The target is the flagellar assembly factor FliW from Eubacteriales.

Target sequence: MVIQTTRFGEIEVDEKKIIEFEKGIPGIEELKRFIFLTPKESYPIFFLQSIDEKDIALPVVNPYDFKADYNPKVKESVFKEIEIESDEDILVLNVAVVPKDLKKMTVNLAAPILINIKKFKAKQVILDDKQYSIREPMYNMLVSLIQQGGKDDAGAVTQEG

Starting minibinder sequence: MSITAEDLFIVRFFLGYFLGLPRARRFLELLAEGSGGDEYEEEEFERALEKIEGKIDDPEKREDFREFREELMEEVRERRRRERRRRQ

In silico complex, binder last:
Amino acid sequence: MVIQTTRFGEIEVDEKKIIEFEKGIPGIEELKRFIFLTPKESYPIFFLQSIDEKDIALPVVNPYDFKADYNPKVKESVFKEIEIESDEDILVLNVAVVPKDLKKMTVNLAAPILINIKKFKAKQVILDDKQYSIREPMYNMLVSLIQQGGKDDAGAVTQEG
Amino acid sequence: MSITAEDLFIVRFFLGYFLGLPRARRFLELLAEGSGGDEYEEEEFERALEKIEGKIDDPEKREDFREFREELMEEVRERRRRERRRRQ
């Protein structure tokens, strides 16, 4: 299928890779269908683009690109809800806030998004234990990443360039 | 002092993230050509950014890039002034 998006223009979407948030995402619960986009131009920022709302593309990061010890304590019921059968099926993403003053960018480590990459079911989990910050500064970690040659994850789901 | 890898990252990221243009990849490639060779001098870097700015067709995006460029170059100049004072 083809959709219109504010950030990416017209993109072709593989319907088999549409990610479903059965209960939506906190704050925008009405939006349940997303596609995961990994444009090289904004690496290491990726996007969850809403299928149903062209103006909504959540900037997200893979936390393990810059915080290898990230270990969110997620309840087993969440894994059952999104039908996880193996740890290899789990993609973890965290929402970033990217202001024009880039040195002030942050990531919400307290509310990871878990995606089942086999079943394409997902949920954003709000962690109970306050171990992780909602507004973790991430600029210096990103600079460190690019100085190490940067991770280039070309596993884009769908993007027309 | 030369332009740093951080300065280059900031420019690349601004072009890709805020301007969101499919053609931003070409601008990023032009900018990256200098990072594998000789270091940019301050004036050379600013001229390269002004050249990129002139290729941005959307007036609003071009103005956003101009403001960003001016702020970045002021930070570069201030950083060099601080480094000179520390060495003295």

All structures here are computed models, and the outcomes drawn from them are predicted rather than measured.

What does Phe18→Gln do, replacing a binder ring that rests on the target's Val98, Lys100 and Leu102?

Result: Predicted affinity decreases, and the parent sequence stays. No reliable bound arrangement emerges, suggesting that a polar amide cannot replace the ring on this largely nonpolar patch.

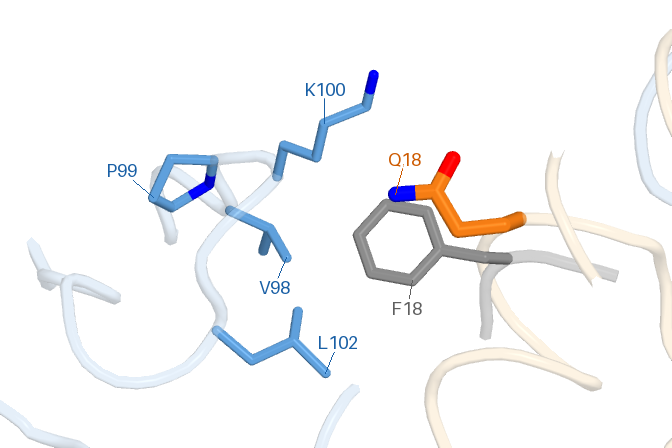
Phe18→Gln, with the old side chain gray, the new one orange, and target residues Val98, Pro99, Lys100 and Leu102 blue. The close-ups each come from a single predicted structure, whose polar contacts are dashed; the discussion ignores those that don't recur across predictions.

What comes of Lys55→Tyr, at a site in the binder's third helix with no lasting target contact?

Result: The mutation is predicted to be tolerated, but is not kept. Tyrosine does not engage FliW either, which probably explains the indifference.

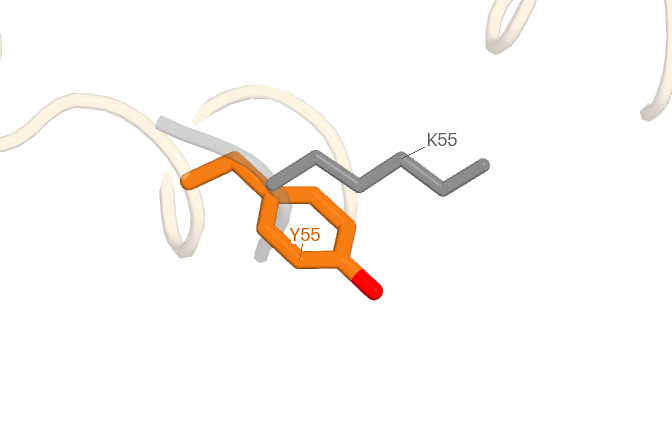
Lys55→Tyr, with no target residue near enough to show.

How does Ile10→Arg fare, where the binder's first helix leans on the target's Tyr139?

Result: Predicted affinity is about the same, and Ile10 stays. Arginine still lies against Tyr139, though its charge comes near the target's similarly positive Lys103. Its hydrocarbon stem may stand in for isoleucine.

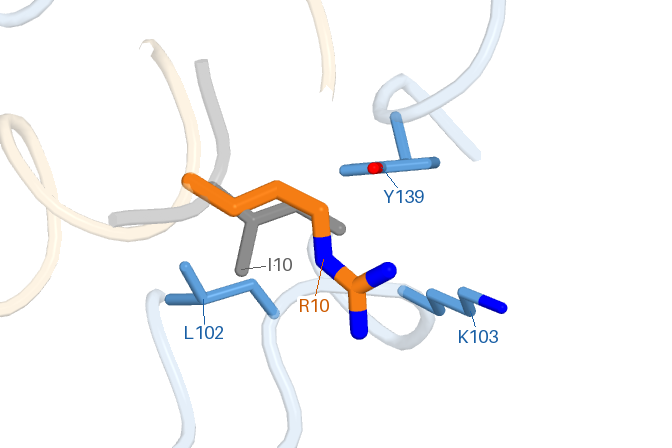
Ile10→Arg beside target residues Leu102, Lys103 and Tyr139.

Leu28, in the binder's second helix, touches the target's Glu41. What follows from Leu28→Ile?

Result: This is an equally good predicted binder, or nearly so, and the parent sequence stands. The similar side chain preserves the contact. Binder Arg12 adds a hydrogen bond to the backbone of target Lys40, with no evident benefit.

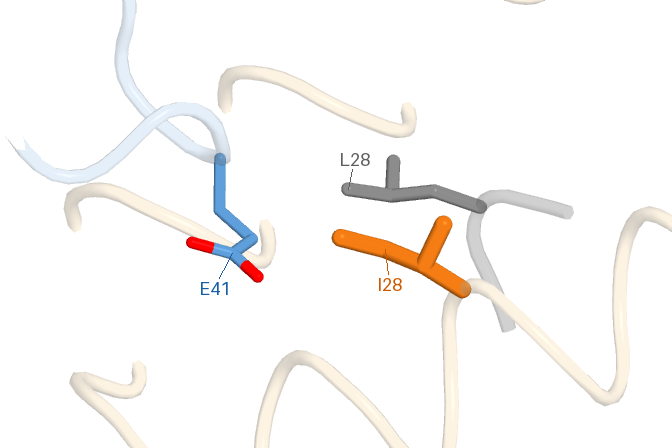
Leu28→Ile next to the target's Glu41.

What about Phe13→Leu, at a first-helix ring lying among the target's Ser42, Ile45, Val98, Leu102 and Met105?

Result: Predicted affinity increases, and Leu13 enters the parent sequence. Leucine keeps only Ser42 and Leu102, and some contacts elsewhere lapse, including binder Arg25's salt bridge to target Glu41. However, binder Phe9 now reaches the target's Pro44, and Ile10 its Leu102 and Lys103. A smaller hydrophobic residue may let the helix settle more favorably.

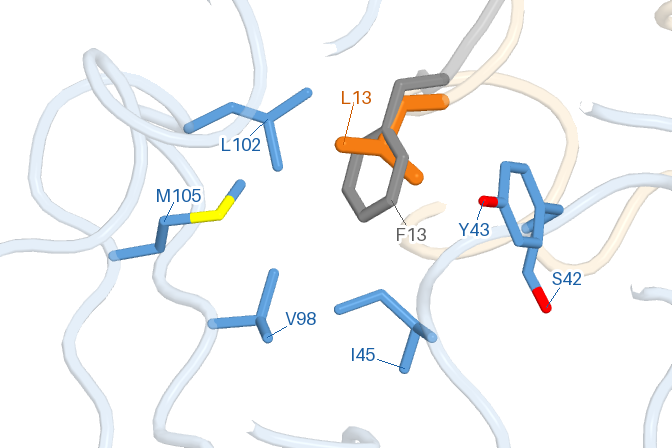
Phe13→Leu among target residues Ser42, Ile45, Val98, Leu102 and Met105.

Binder Phe18 now rests on the target's Pro99 and Lys100. What does Phe18→Asn bring?

Result: It is expected to hurt and is dropped. Asparagine only grazes target Leu102, although binder Leu21 picks up the target's Phe8, Pro39 and Glu41. As with glutamine, lost nonpolar surface is the likely cost.

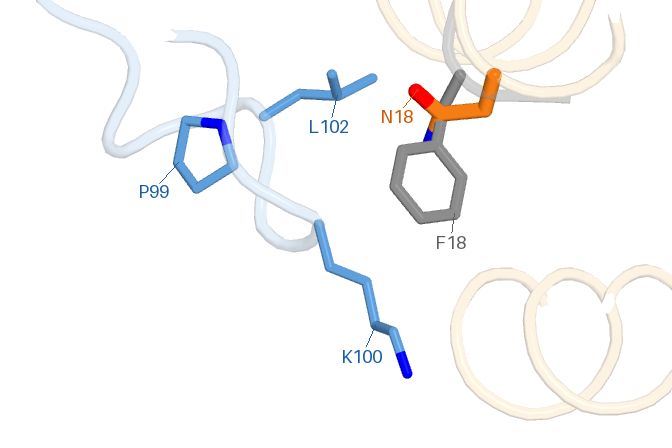
Phe18→Asn near target residues Pro99, Lys100 and Leu102.

Tyr17, in the binder's first helix, makes a backbone hydrogen bond to target Arg7 and nestles against that residue, Ser42, Ile45, Phe47, Pro59 and Val98. How does Tyr17→Arg turn out?

Result: It gives a far poorer predicted binder, so Tyr17 stays. The binder can no longer be placed with confidence, probably because this mostly hydrophobic pocket is ill suited to a charged group.

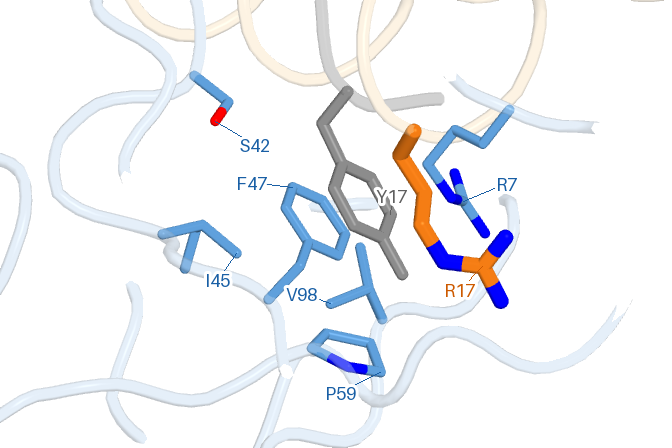
Tyr17→Arg amid target residues Arg7, Ser42, Ile45, Phe47, Pro59 and Val98.

What happens with Leu13→Ser, where the binder's leucine meets the target's Ser42 and Leu102?

Result: Predicted affinity decreases sharply, and leucine is retained. The modelled complex becomes uncertain. Although leucine improves on phenylalanine, serine is presumably too small and polar to fill the space.

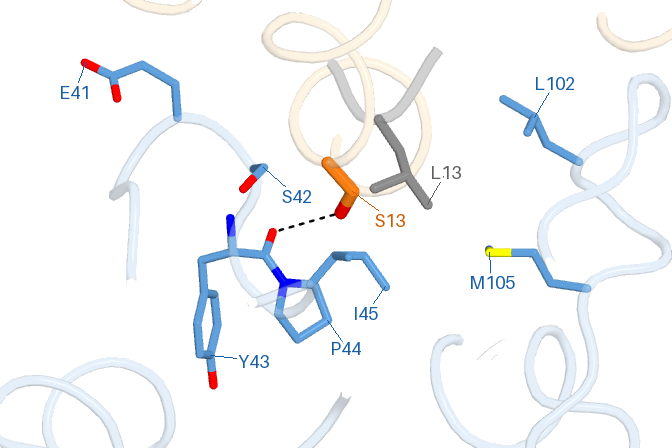
Leu13→Ser with target residues including Ser42, Ile45, Leu102 and Met105.

What does Tyr17→Phe do, taking the hydroxyl off the binder ring in the pocket around target Ile45, Phe47, Pro59 and Val98?

Result: The mutation is predicted to be tolerated, without being adopted. Phenylalanine keeps the backbone hydrogen bond and all the packing except that against target Arg7, while binder Arg12 bonds to the backbones of target Lys40 and Glu41. The ring seems to matter more than the hydroxyl.

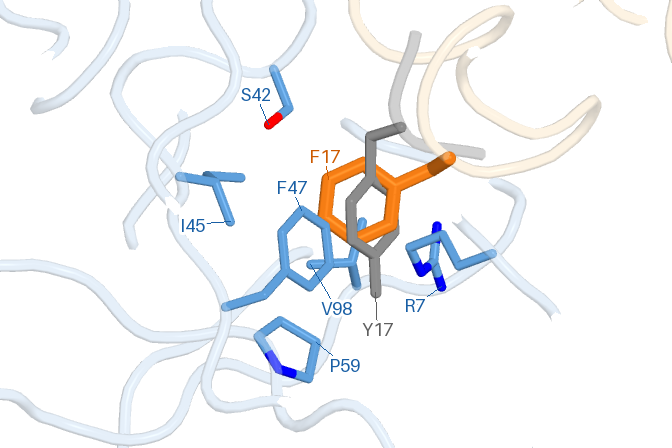
Tyr17→Phe amid target residues Arg7, Ser42, Ile45, Phe47, Pro59 and Val98.

Phe9, in the binder's first helix, covers the target's Pro44, Leu142, Val143 and Ile146. What is the effect of Phe9→Met?

Result: This round yields a poorer predicted binder, which is set aside. Methionine holds only Leu142 and Ile146, and binder Leu13 loses target Leu102. A slender, flexible chain probably covers this patch less well than a broad ring.

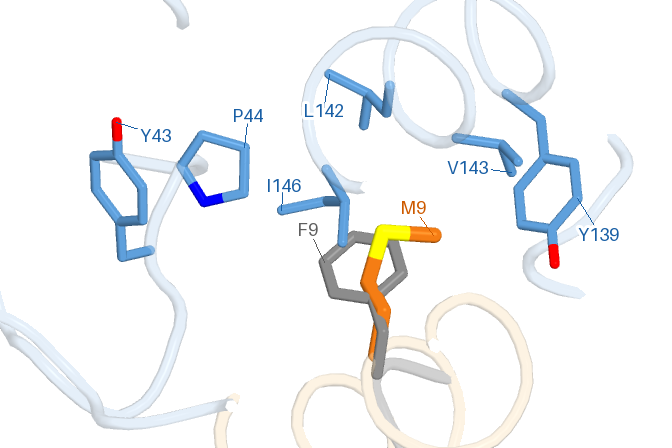
Phe9→Met facing target residues Pro44, Leu142, Val143 and Ile146.

How does Gly16→Ile fare, at a first-helix position that only brushes the target's Arg7, Glu41 and Ser42?

Result: Predicted affinity hardly moves, and the parent sequence is unchanged. Isoleucine presses against those residues, and binder Leu21 gains a backbone hydrogen bond with target Arg7. Binder Arg12 trades the backbone of target Tyr43 for that of Glu41, while Leu13 and Tyr17 lose some packing. Gains and losses may cancel.

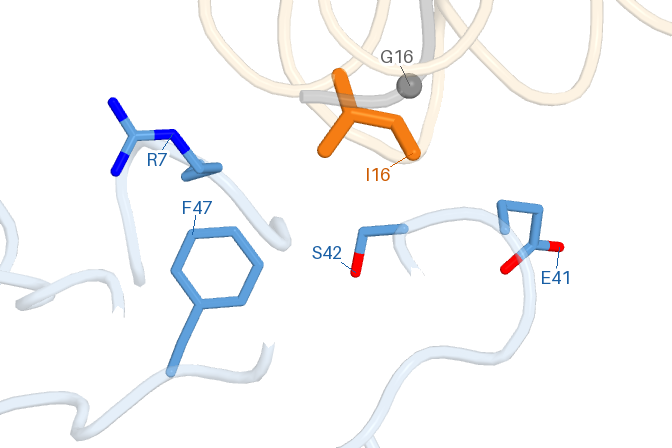
Gly16→Ile beside target residues Arg7, Glu41, Ser42 and Phe47.

Glu6, early in the binder's first helix, hydrogen-bonds to target Tyr139 and lies against it and Val143. What comes of the charge reversal Glu6→Lys?

Result: It is predicted to be damaging and is not kept. Lysine touches only Val143, and binder Ile10 parts from target Lys103. Losing the carboxylate that accepts the tyrosine's hydrogen bond is a plausible cause.

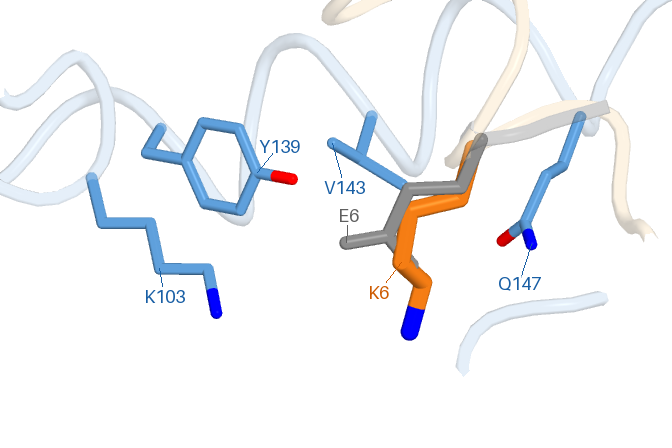
Glu6→Lys near target residues Lys103, Tyr139, Val143 and Gln147.

What about Gly16→Lys, where the binder's glycine skims the target's Arg7, Glu41 and Ser42?

Result: Predicted affinity decreases greatly, and the mutation is discarded. No dependable complex is found, despite the nearby opposite charge of Glu41. Since isoleucine fits, lysine's length or charge is a likelier problem than simply having a side chain.

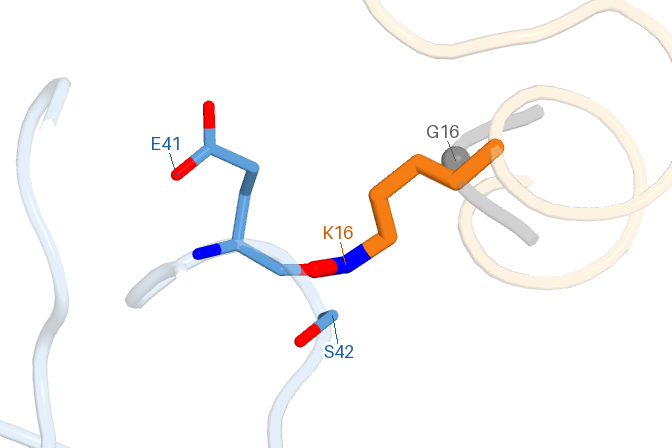
Gly16→Lys beside target residues Glu41 and Ser42.

Arg12, in the binder's first helix, hydrogen-bonds to the backbone of target Tyr43. What follows from Arg12→Phe?

Result: It is expected to hurt badly, so arginine remains. The ring makes only glancing contact with target Glu41 and cannot donate hydrogen bonds. The Tyr43 bond also disappears with the tolerated Gly16→Ile, so that loss alone does not explain the drop.

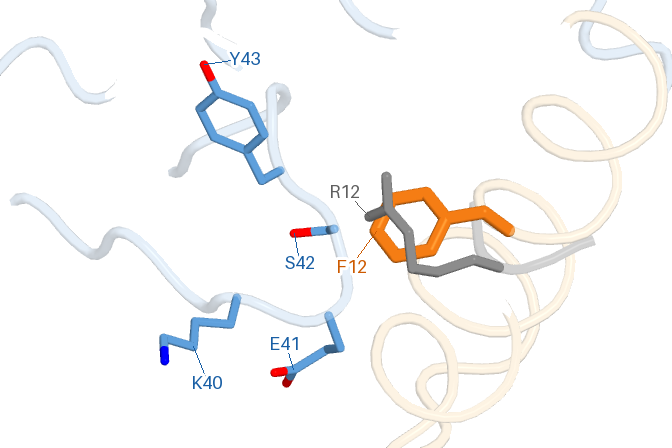
Arg12→Phe alongside target residues Lys40, Glu41, Ser42 and Tyr43.

What does Gly20→Pro do in the loop after the binder's first helix, where glycine lightly touches target Arg7?

Result: It is predicted to be advantageous, and Pro20 joins the parent sequence. Proline itself still scarcely meets Arg7. Binder Phe18 regains target Leu102, Leu21 reaches target Glu41, and Arg25 recovers its salt bridge there, while the bond from Arg12 to target Tyr43 and some packing against target Ser42 fade. Proline's restricted backbone may hold the neighboring helices in a useful arrangement.

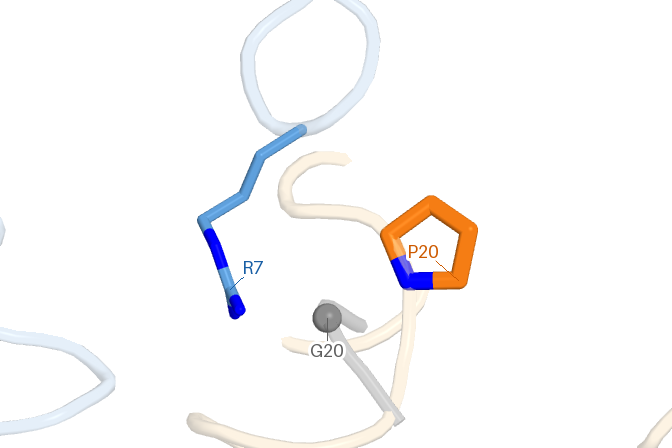
Gly20→Pro near the target's Arg7.

With Pro20 in place, binder Gly16 just grazes the target's Glu41 and Ser42. How does Gly16→Ala turn out?

Result: This is a better predicted binder, and Ala16 is kept. Its methyl group sits against both residues. The binder's Leu13, Leu21 and Pro22 gain the target's Ser42, Pro39 and Phe8 respectively, though Tyr17 loses target Ile45. Alanine probably fills a small gap and steadies the helix. Isoleucine and lysine appear only without Pro20, so the comparison with them is imperfect.

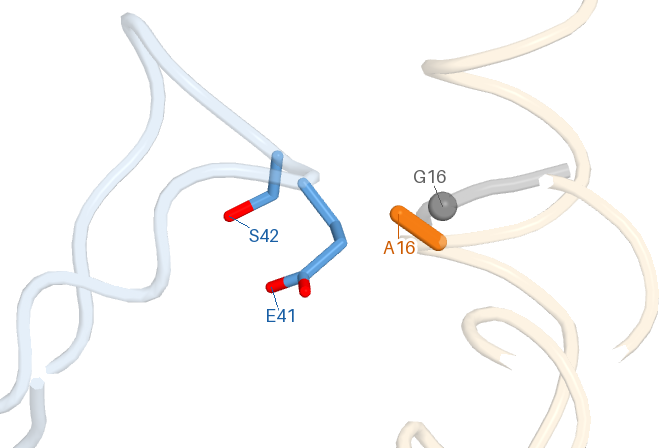
Gly16→Ala beside target residues Glu41 and Ser42.

The best design overall carries Phe13→Leu + Gly16→Ala + Gly20→Pro. It is a far better predicted binder than the starting design, and its interface is modelled with confidence.

Final sequence: MSITAEDLFIVRLFLAYFLPLPRARRFLELLAEGSGGDEYEEEEFERALEKIEGKIDDPEKREDFREFREELMEEVRERRRRERRRRQ

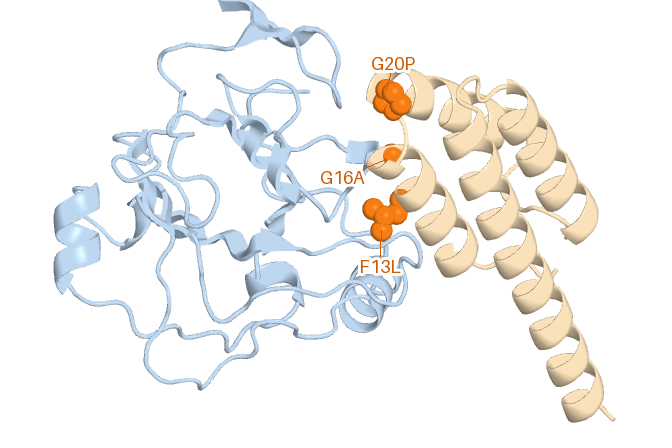
The final complex, with the target pale blue, the binder pale orange and the side chains of Leu13, Ala16 and Pro20 as orange spheres.

What does FliW want from a binder? The predictions favor a first helix with a fitted hydrophobic face. That means aromatic rings at binder position 9 for the target's Pro44, Leu142, Val143 and Ile146, at 17 for its pocket around Phe47, Pro59 and Val98, and at 18 for its Pro99, Lys100 and Leu102. Leucine is preferred at 13 and alanine at 16, with proline at 20 in the following loop.

Around that face, they favor glutamate at binder position 6 for target Tyr139, and arginine at 12, which in the final model bonds to the target backbone at Glu41 and Tyr43. The binder's Arg25, Asp64 and Glu75 form salt bridges with the target's Glu41, Lys100 and Lys103 respectively, though no round tests them directly. Binder positions 10, 28 and 55 each tolerate the mutation tried.

The predictions argue against polar amides at 18, serine at 13, positive charge at 6, 16 or 17, methionine at 9 and phenylalanine at 12.